Designing a nanobody against a YebG family protein

The target is a YebG family protein from Alkalimarinus: MAVTTLYMSDRDPEKRTFTDKKEADALDKKLEFAENLRVFLETRIVGLDEEKAEEIGLLIADYKDEMITALKGKPEVLTNIGKESDNVKSIDAVKNAS

The starting nanobody, numbered sequentially, is: EVQLLESGGGLVQPGGSLRLSCAASGRPLVGLITAWFRQAPGKERELVSEILSPDVIRYADSVKGRFTISRDNSKNTLYLQMNSLKPEDTAVYYCNARLYLRGGSYDYWGQGTLVTVSS

In silico complex, binder last:
């Protein structure tokens, strides 16, 4: 006799449901940002492929903190993405002593 | 365009641990939905875990608290840490990557790695 509330982002084409509203909200925010950025790019860049515009939006959404930092005057954060195996990528990095 | 190569499967006793790896090539995994699925003999493939964004990670109820998905973006590699393994976890585990594109056009699968949990 339990009532379960399910939450879903309307923007999710796979219509995933969550029992935690915060997770559904977080996914919805990512997809909303990506959609708005795609439209922004498509309306300003002639001949931009729709698939690429969507891909760019999703990519930037996943790097939102780095993007904000770069815009505030530290653009090198962007060029360091993917080179930072020593802080986020230490999951499997147990360095053997020689 | 995306090639996925799983590794790390094997035979393990109940209660043991394994770590699966999925090395990706062709494009970055960042911005994609990345996931592990599994298929036990005679059963349908089921979602084990997925990363929808840095802030949104989902797990099947049967593995919550025992399995941990993660991704190292600098190595373009998806991981599944499997602890407290049970015979019911025996399956072929598949790495999956998808775009959020309308129509679901980009759905990439690895060939799978076998995990056997048996005493």
């Amino acid at each position: 006799m339990a009532v379960t509330t399910l939450y879903m982002s309307d923007r999710d084409p796979e219509k995933r449901t969550f029992t935690d509203k915060k997770e559904a909200d977080a996914l919805d925010k990512k997809l909303e940002f990506a959609e708005n950025l795609r439209v922004f790019l498509e309306t300003r860049i002639v001949g931009l492929d729709e698939e690429k515009a969507e891909e760019i939006g999703l990519l930037i959404a996943d790097y939102k903190d780095e993007m904000i930092t770069a815009l505030k005057g530290k653009p090198e954060v962007l060029t360091n993405i993917g080179k930072e195996s020593d802080n986020v990528k230490s999951i499997d990095a147990v360095k053997n002593a020689s | 365009e995306v090639q996925l190569l799983e590794s790390g499967g094997g035979l393990v006793q109940p209660g043991g641990s394994l770590r699966l790896s999925c090395a990706a090539s062709g494009r970055p995994l960042v911005g994609l939905i990345t996931a592990w699925f599994r298929q036990a003999p005679g059963k349908e493939r089921e979602l084990v875990s997925e990363i929808l964004s840095p802030d949104v990670i989902r797990y099947a109820d049967s593995v919550k608290g025992r399995f941990t998905i993660s991704r190292d973006n600098s190595k373009n590699t998806l991981y599944l840490q499997m602890n407290s393994l049970k015979p019911e976890d025996t399956a072929v585990y598949y790495c999956n990557a998808r775009l959020y594109l309308r129509g679901g056009s980009y759905d990439y699968w690895g060939q799978g790695t076998l995990v056997t949990v048996s005493s």

All structures and all changes in binding described here are computed predictions, and none has been checked by experiment.

What does V30L do in the binder's CDR1? The variant is predicted to bind about as tightly as the starting design, which stays the running best. V30 rests against target L59, D62 and Y63, while the longer leucine keeps Y63 and reaches I81 instead. One set of packing contacts seems to make up for the other.

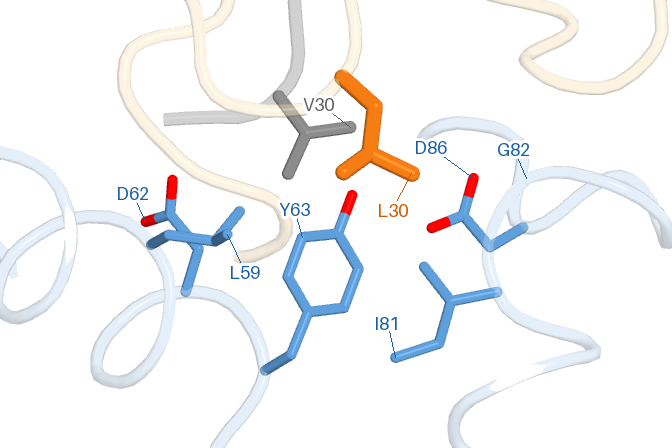
V30L is shown near target L59, D62, Y63 and I81, with the old side chain gray, the new one orange and target residues blue. Each close-up shows one of several predicted models, with close polar atoms joined by dashes; the text goes by what most predictions agree on, which may be fewer bonds.

How do G31F, I57P, R102N and Y106F fare together? Weaker binding is predicted. Originally, the binder's G31 backbone hydrogen-bonds to target D62, and its Y106 to target E51. Phenylalanine could crowd the first site and lacks a hydroxyl for the second, but the variant cannot be placed reliably on the target, so the cause stays open.

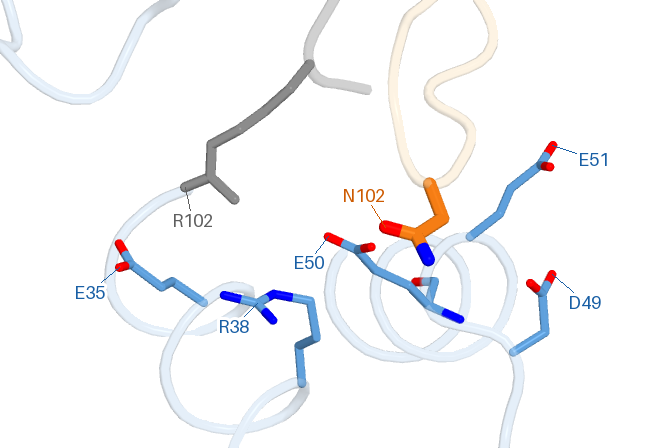
R102N is overlaid on the earlier pose near target E35, R38 and E50.

What follows from G31T, L52R, P54S and V56F? This variant is expected to be a far weaker binder. In the running best, CDR2 residues L52 and V56 share a hydrophobic patch at target F18 and L27, and L52 also touches target R16. No dependable pose emerges, though a positive charge beside R16 and extra bulk on the patch are plausible costs.

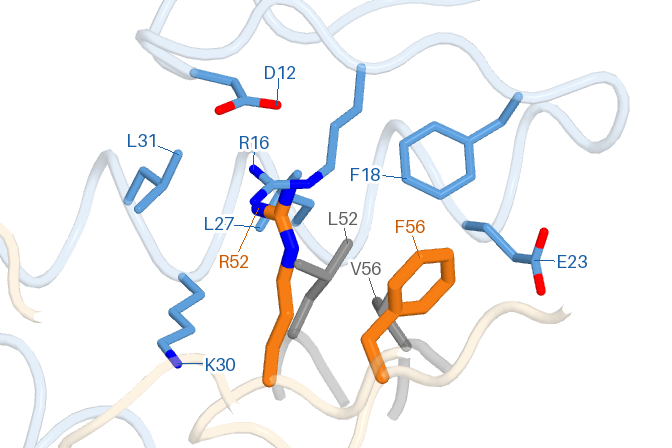
V56F and L52R are overlaid on the earlier pose near target R16, F18, E23 and L27.

Does combining I33D, L52I, R58I and D107S change anything? Predicted binding is about level, so the starting design stays. In a shifted pose, binder D33 forms a salt bridge with target R16, while I52 keeps target R16 and F18 but loses L27. Replacing binder R58 removes both packing and a like charge beside R16. Gains and losses may cancel.

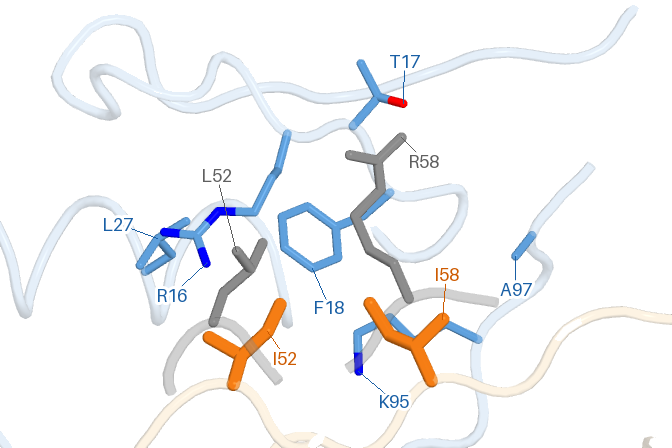
L52I and R58I are shown with target R16, T17, F18 and L27.

What happens with L32S and G103R? The variant is predicted to bind more tightly and becomes the running best. Binder position 32 has no lasting target contact before or after, whereas R103 in CDR3 reaches target E50, which glycine did not. The pose shifts, and binder R58 gains a hydrogen bond to the target's T17 backbone. Arginine plausibly suits the acidic helix around E50, but neither substitution is tested alone.

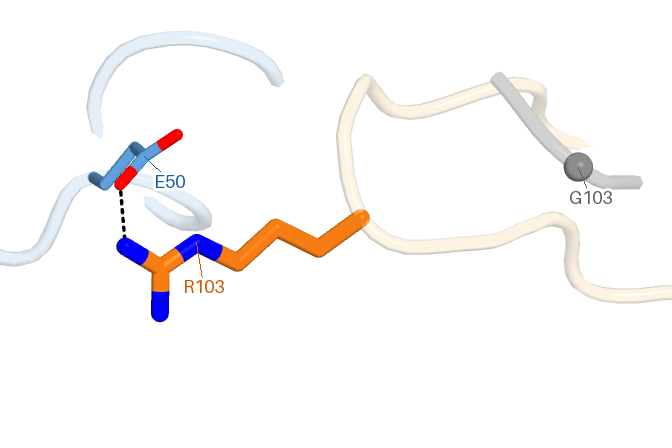
G103R is shown beside target E50, with the old binder overlaid on the new pose.

How does this design respond to L52I and L99R? It is predicted to bind far more weakly. Beforehand, binder L52 lies against target R16, F18 and L27, and binder L99 against target E55. The new contacts are uncertain. L52I appeared earlier in a neutral combination, which casts some suspicion on L99R, although the accompanying residues differ.

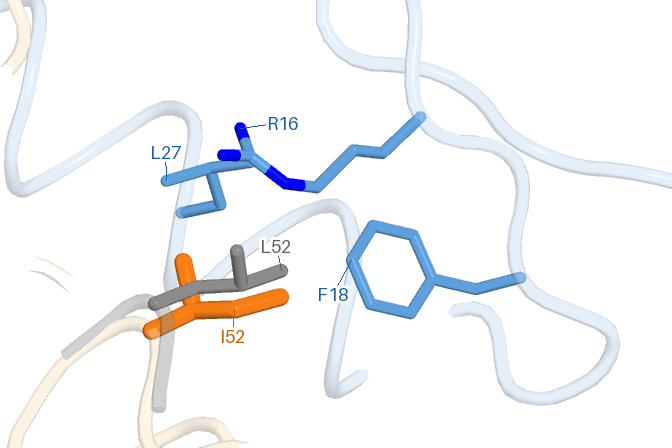
L52I is shown among target R16, F18 and L27.

What about G31A, I51A, Y100R and L101M? A much weaker binder is expected. In the running best, Y100 touches target P13 and hydrogen-bonds to E14, L101 lies along target E51, E54 and E55, and I51 meets target I91. Disturbing these together may unseat the binder, but with no trustworthy pose, no single substitution can be blamed.

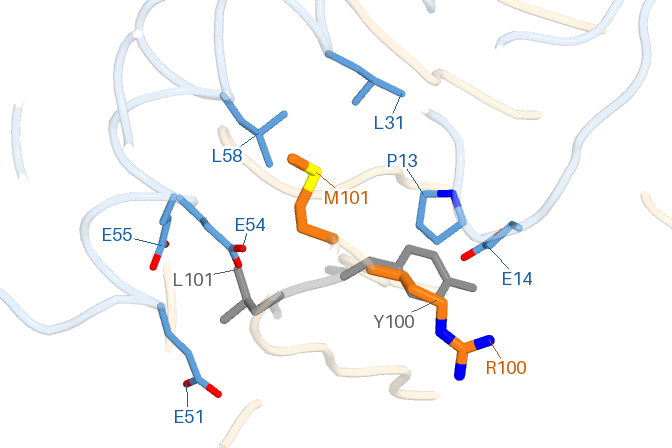
L101M and Y100R are shown with target P13, E14, E51, E54 and E55.

What is the effect of E50W and I57L in CDR2? The pair is predicted to bind far more weakly. Binder E50 forms a salt bridge with target R16, while I57 only grazes the target. The variant's placement is unresolved, but a bulky, neutral tryptophan cannot keep that charge pair, making it the likelier cause.

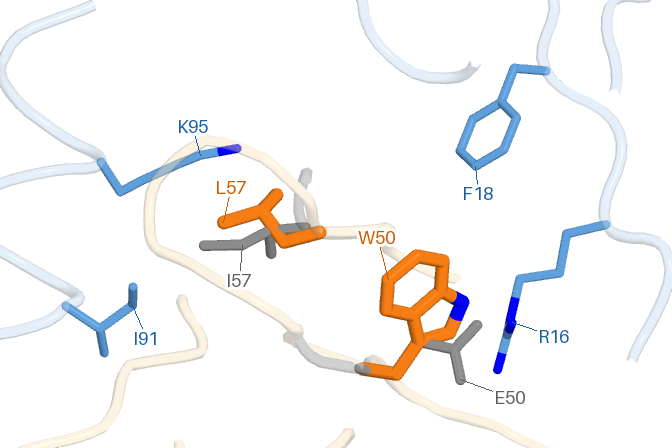
E50W and I57L are overlaid on the earlier pose near target R16, F18, I91 and K95.

Where do L52V and Y59E lead? They are expected to give a weaker binder. Valine is shorter than binder L52 and may cover target R16, F18 and L27 less well, while binder Y59 had only brushed target K95. Without a reliable pose, this explanation is tentative.

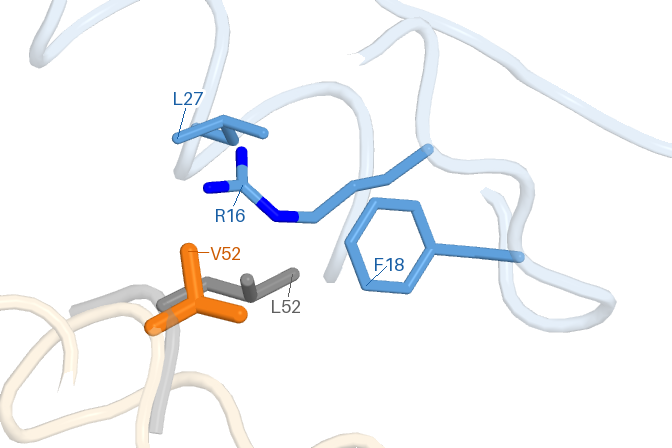
L52V is shown beside target R16, F18 and L27.

What does L99S do by itself? The variant is predicted to bind more weakly. L99 in the binder's CDR3 leans on target E55, and the small serine holds no target contact. The pose shifts, and new CDR2 contacts with target V88 and S90 apparently fail to repay the lost packing.

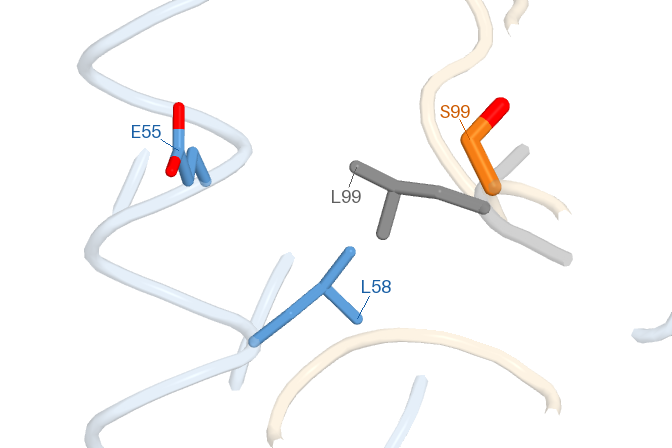
L99S is shown near target E55 and L58.

And V30E by itself? It is expected to make a weaker binder. The glutamate hydrogen-bonds to target Y63 but gives up valine's packing against L59 and D62. Elsewhere, binder R58 loses its bond to target T17. In this setting, the new polar contact seems worth less than what it displaces.

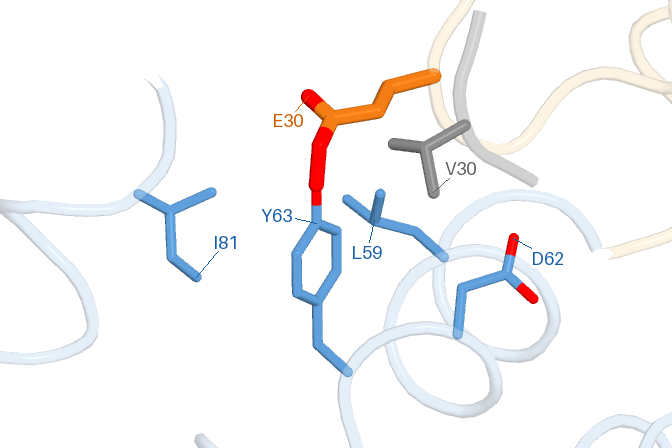
V30E is shown with target L59, D62, Y63 and I81.

How do Y100H and R102M compare with the running best? Little change in binding is predicted, and they are not kept. Binder position 100 moves from target P13 and E14 to E51 and E54. Methionine loses R102's salt bridges to target E42, E50 and E54 but keeps the backbone bond to E54 and removes a like charge near target R38, possibly an even trade.

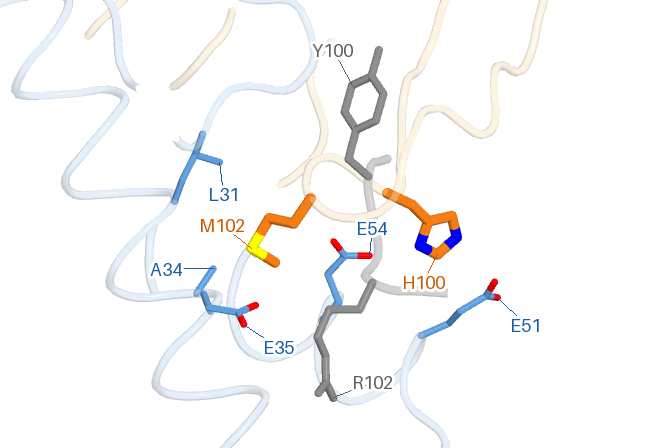
R102M and Y100H are shown near target A34, E35, E51 and E54, with the old binder overlaid on the new pose.

What comes of I33R with R102T? Far weaker binding is predicted. Binder I33 sits at the fringe of target E14 and R16, so an arginine there could be repelled by R16, and threonine cannot form R102's salt bridges. The new pose is uncertain, but the previous variant lost those bridges at no clear net cost, so their loss is probably not the whole story.

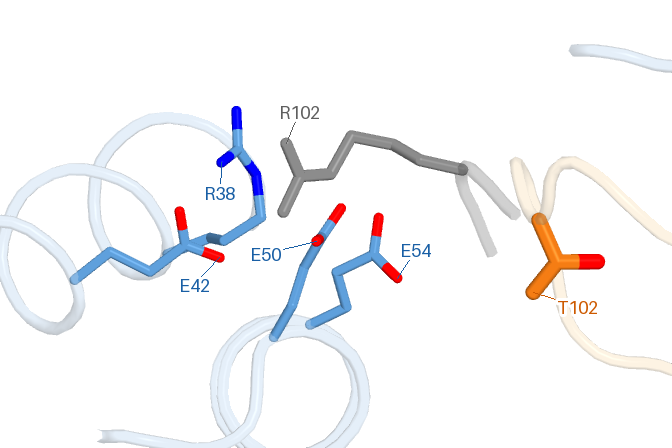
R102T is overlaid on the earlier pose near target R38, E42, E50 and E54.

What if the binder takes E50Y and R103Y? It is expected to be a weaker binder. Tyrosine removes the charge that pairs binder E50 with target R16, and also replaces the arginine lying against target E50. No convincing pose is found. Both variants that replace binder E50 fall behind, suggesting that its salt bridge matters, though each carries another substitution.

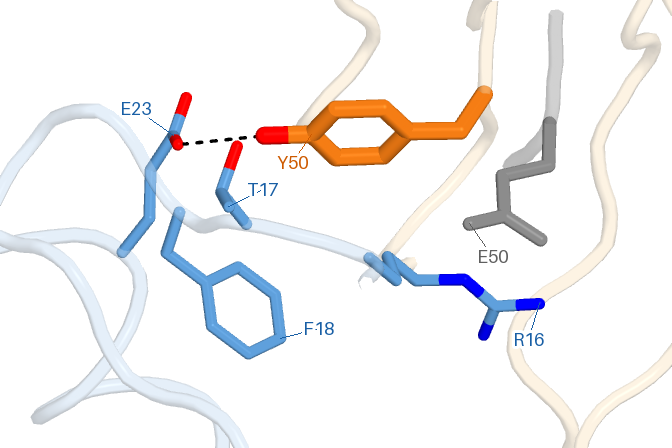
E50Y is shown with target R16, T17, F18 and E23.

How do P28T, V30E, V56L and L99S behave together? The variant is predicted to bind far more tightly and becomes the running best. Binder E30 hydrogen-bonds to target Y63 while retaining the packing against L59, and L56 keeps valine's contacts with target F18, E23 and L27, losing A26. Binder T28 and S99 make no persistent contact, but the pose shifts and Y100 gains target K30 and L31. V30E and L99S were each unfavorable alone, so their effects appear to depend on their company, and no one substitution earns the credit.

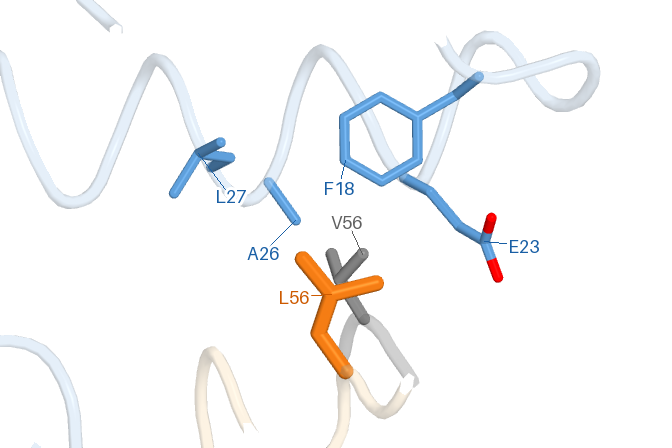
V56L is shown among target F18, E23, A26 and L27.

What does R103N do to this design? The result is expected to be a stronger binder and is carried forward as the running best. Binder R103 had salt bridges to target E50 and E54 but sat close to the positive R38, whereas asparagine only skims target P13. As the pose shifts, binder R27 gains a salt bridge to target E54, and T28 a backbone hydrogen bond to target E55. These gains and relief from repulsion may outweigh the lost bridges.

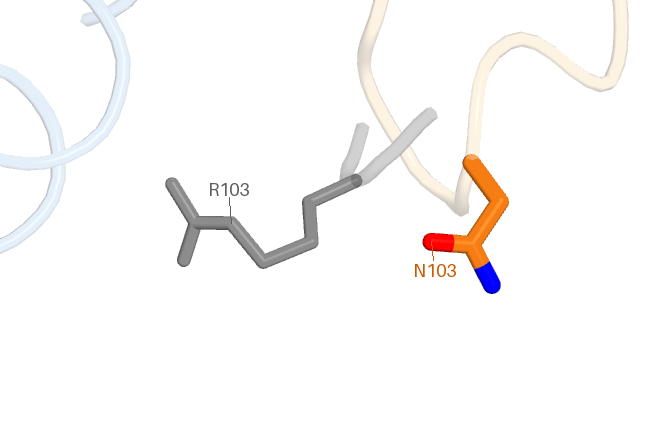
R103N is shown with the old binder overlaid on the new pose and no target residue near enough to draw.

What happens with R27H, E30L, G31M and P54F? The variant is predicted to bind much more weakly. All these binder positions were in contact: R27 with target E54 and E55, E30 with L59 and Y63, G31 with K30, and P54 with D62. Losing polar partners while adding bulk could explain the drop, though the new arrangement cannot be modelled with confidence.

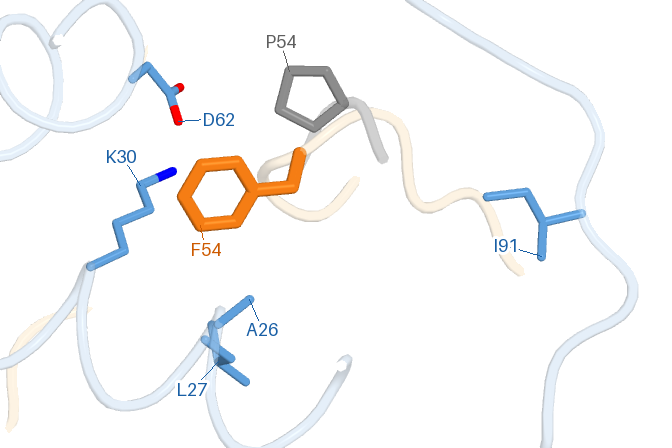
P54F is shown near target A26, L27, K30 and D62.

How does the pair R58V and Y108S fare? A far weaker binder is expected. Binder R58 hydrogen-bonds to the target's T17 backbone and rests on F18, which valine scarcely reaches. Serine loses Y108's hydrogen bond to target E51, and salt bridges from binder R27 and R102 also disappear. Both replacements seem too short to preserve the contacts.

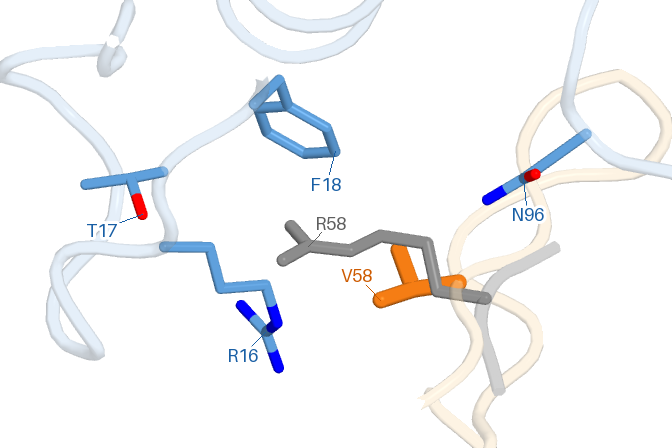
R58V is shown with target R16, T17 and F18.

What does E30V, restoring the original residue, do? It is predicted to make binding far weaker. Valine packs against target L59, D62 and Y63 but cannot hydrogen-bond to Y63. The pose shifts, binder T28 loses its bonds to target E55, and binder R27 switches its salt bridge from E54 to E55. Glutamate, unfavorable alone earlier, now appears to support the wider arrangement of CDR1.

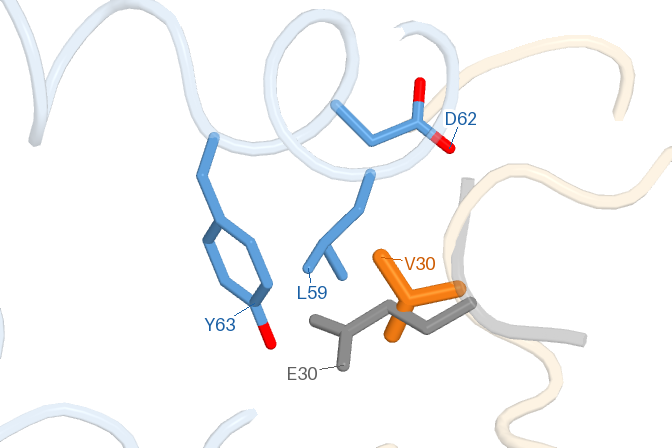
E30V is shown beside target L59, D62 and Y63.

The overall best design carries P28T, V30E, L32S, V56L, L99S and G103N, and is predicted to bind far more tightly than the start: EVQLLESGGGLVQPGGSLRLSCAASGRTLEGSITAWFRQAPGKERELVSEILSPDLIRYADSVKGRFTISRDNSKNTLYLQMNSLKPEDTAVYYCNARSYLRNGSYDYWGQGTLVTVSS

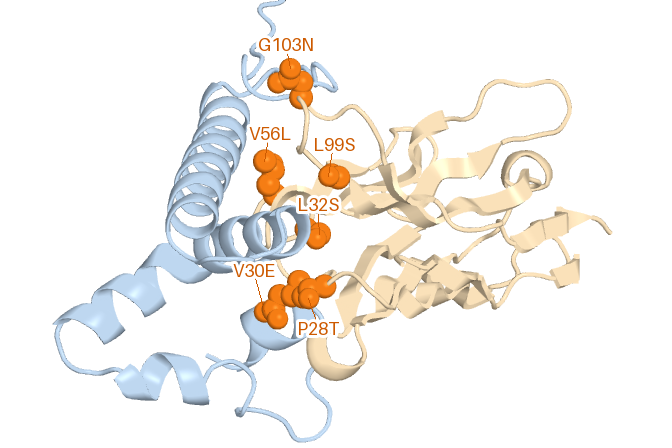
The final complex is shown with the target pale blue, the binder pale orange and side chains that differ from the start as orange spheres.

The predictions favor a binder whose CDR2 combines charge pairing with hydrophobic packing. That means an acid at position 50 for target R16, leucines at 52 and 56 around target F18, and a long arginine at 58 reaching the target's T17 backbone. Combinations that put aromatics at binder 50, 54 or 56, or replace G31, all fare worse, although none isolates those substitutions.

Along the target's acidic helix, the predictions favor positive charges and hydrogen-bond donors in particular places. Binder R27 and R102 pair with target E54 and E50, T28 and S99 bond to target E55 and E54, and Y106 and Y108 bond to target E51, while binder Y100 and L101 supply packing. More positive charge is not always preferred: near target R38, neutral N103 ultimately does better than arginine.

At binder position 30, the predictions favor a glutamate bonded to target Y63, but only in the designs that also carry T28, L56 and S99. These residues are best kept as a set, since a substitution judged alone can behave quite differently once the surrounding loops change.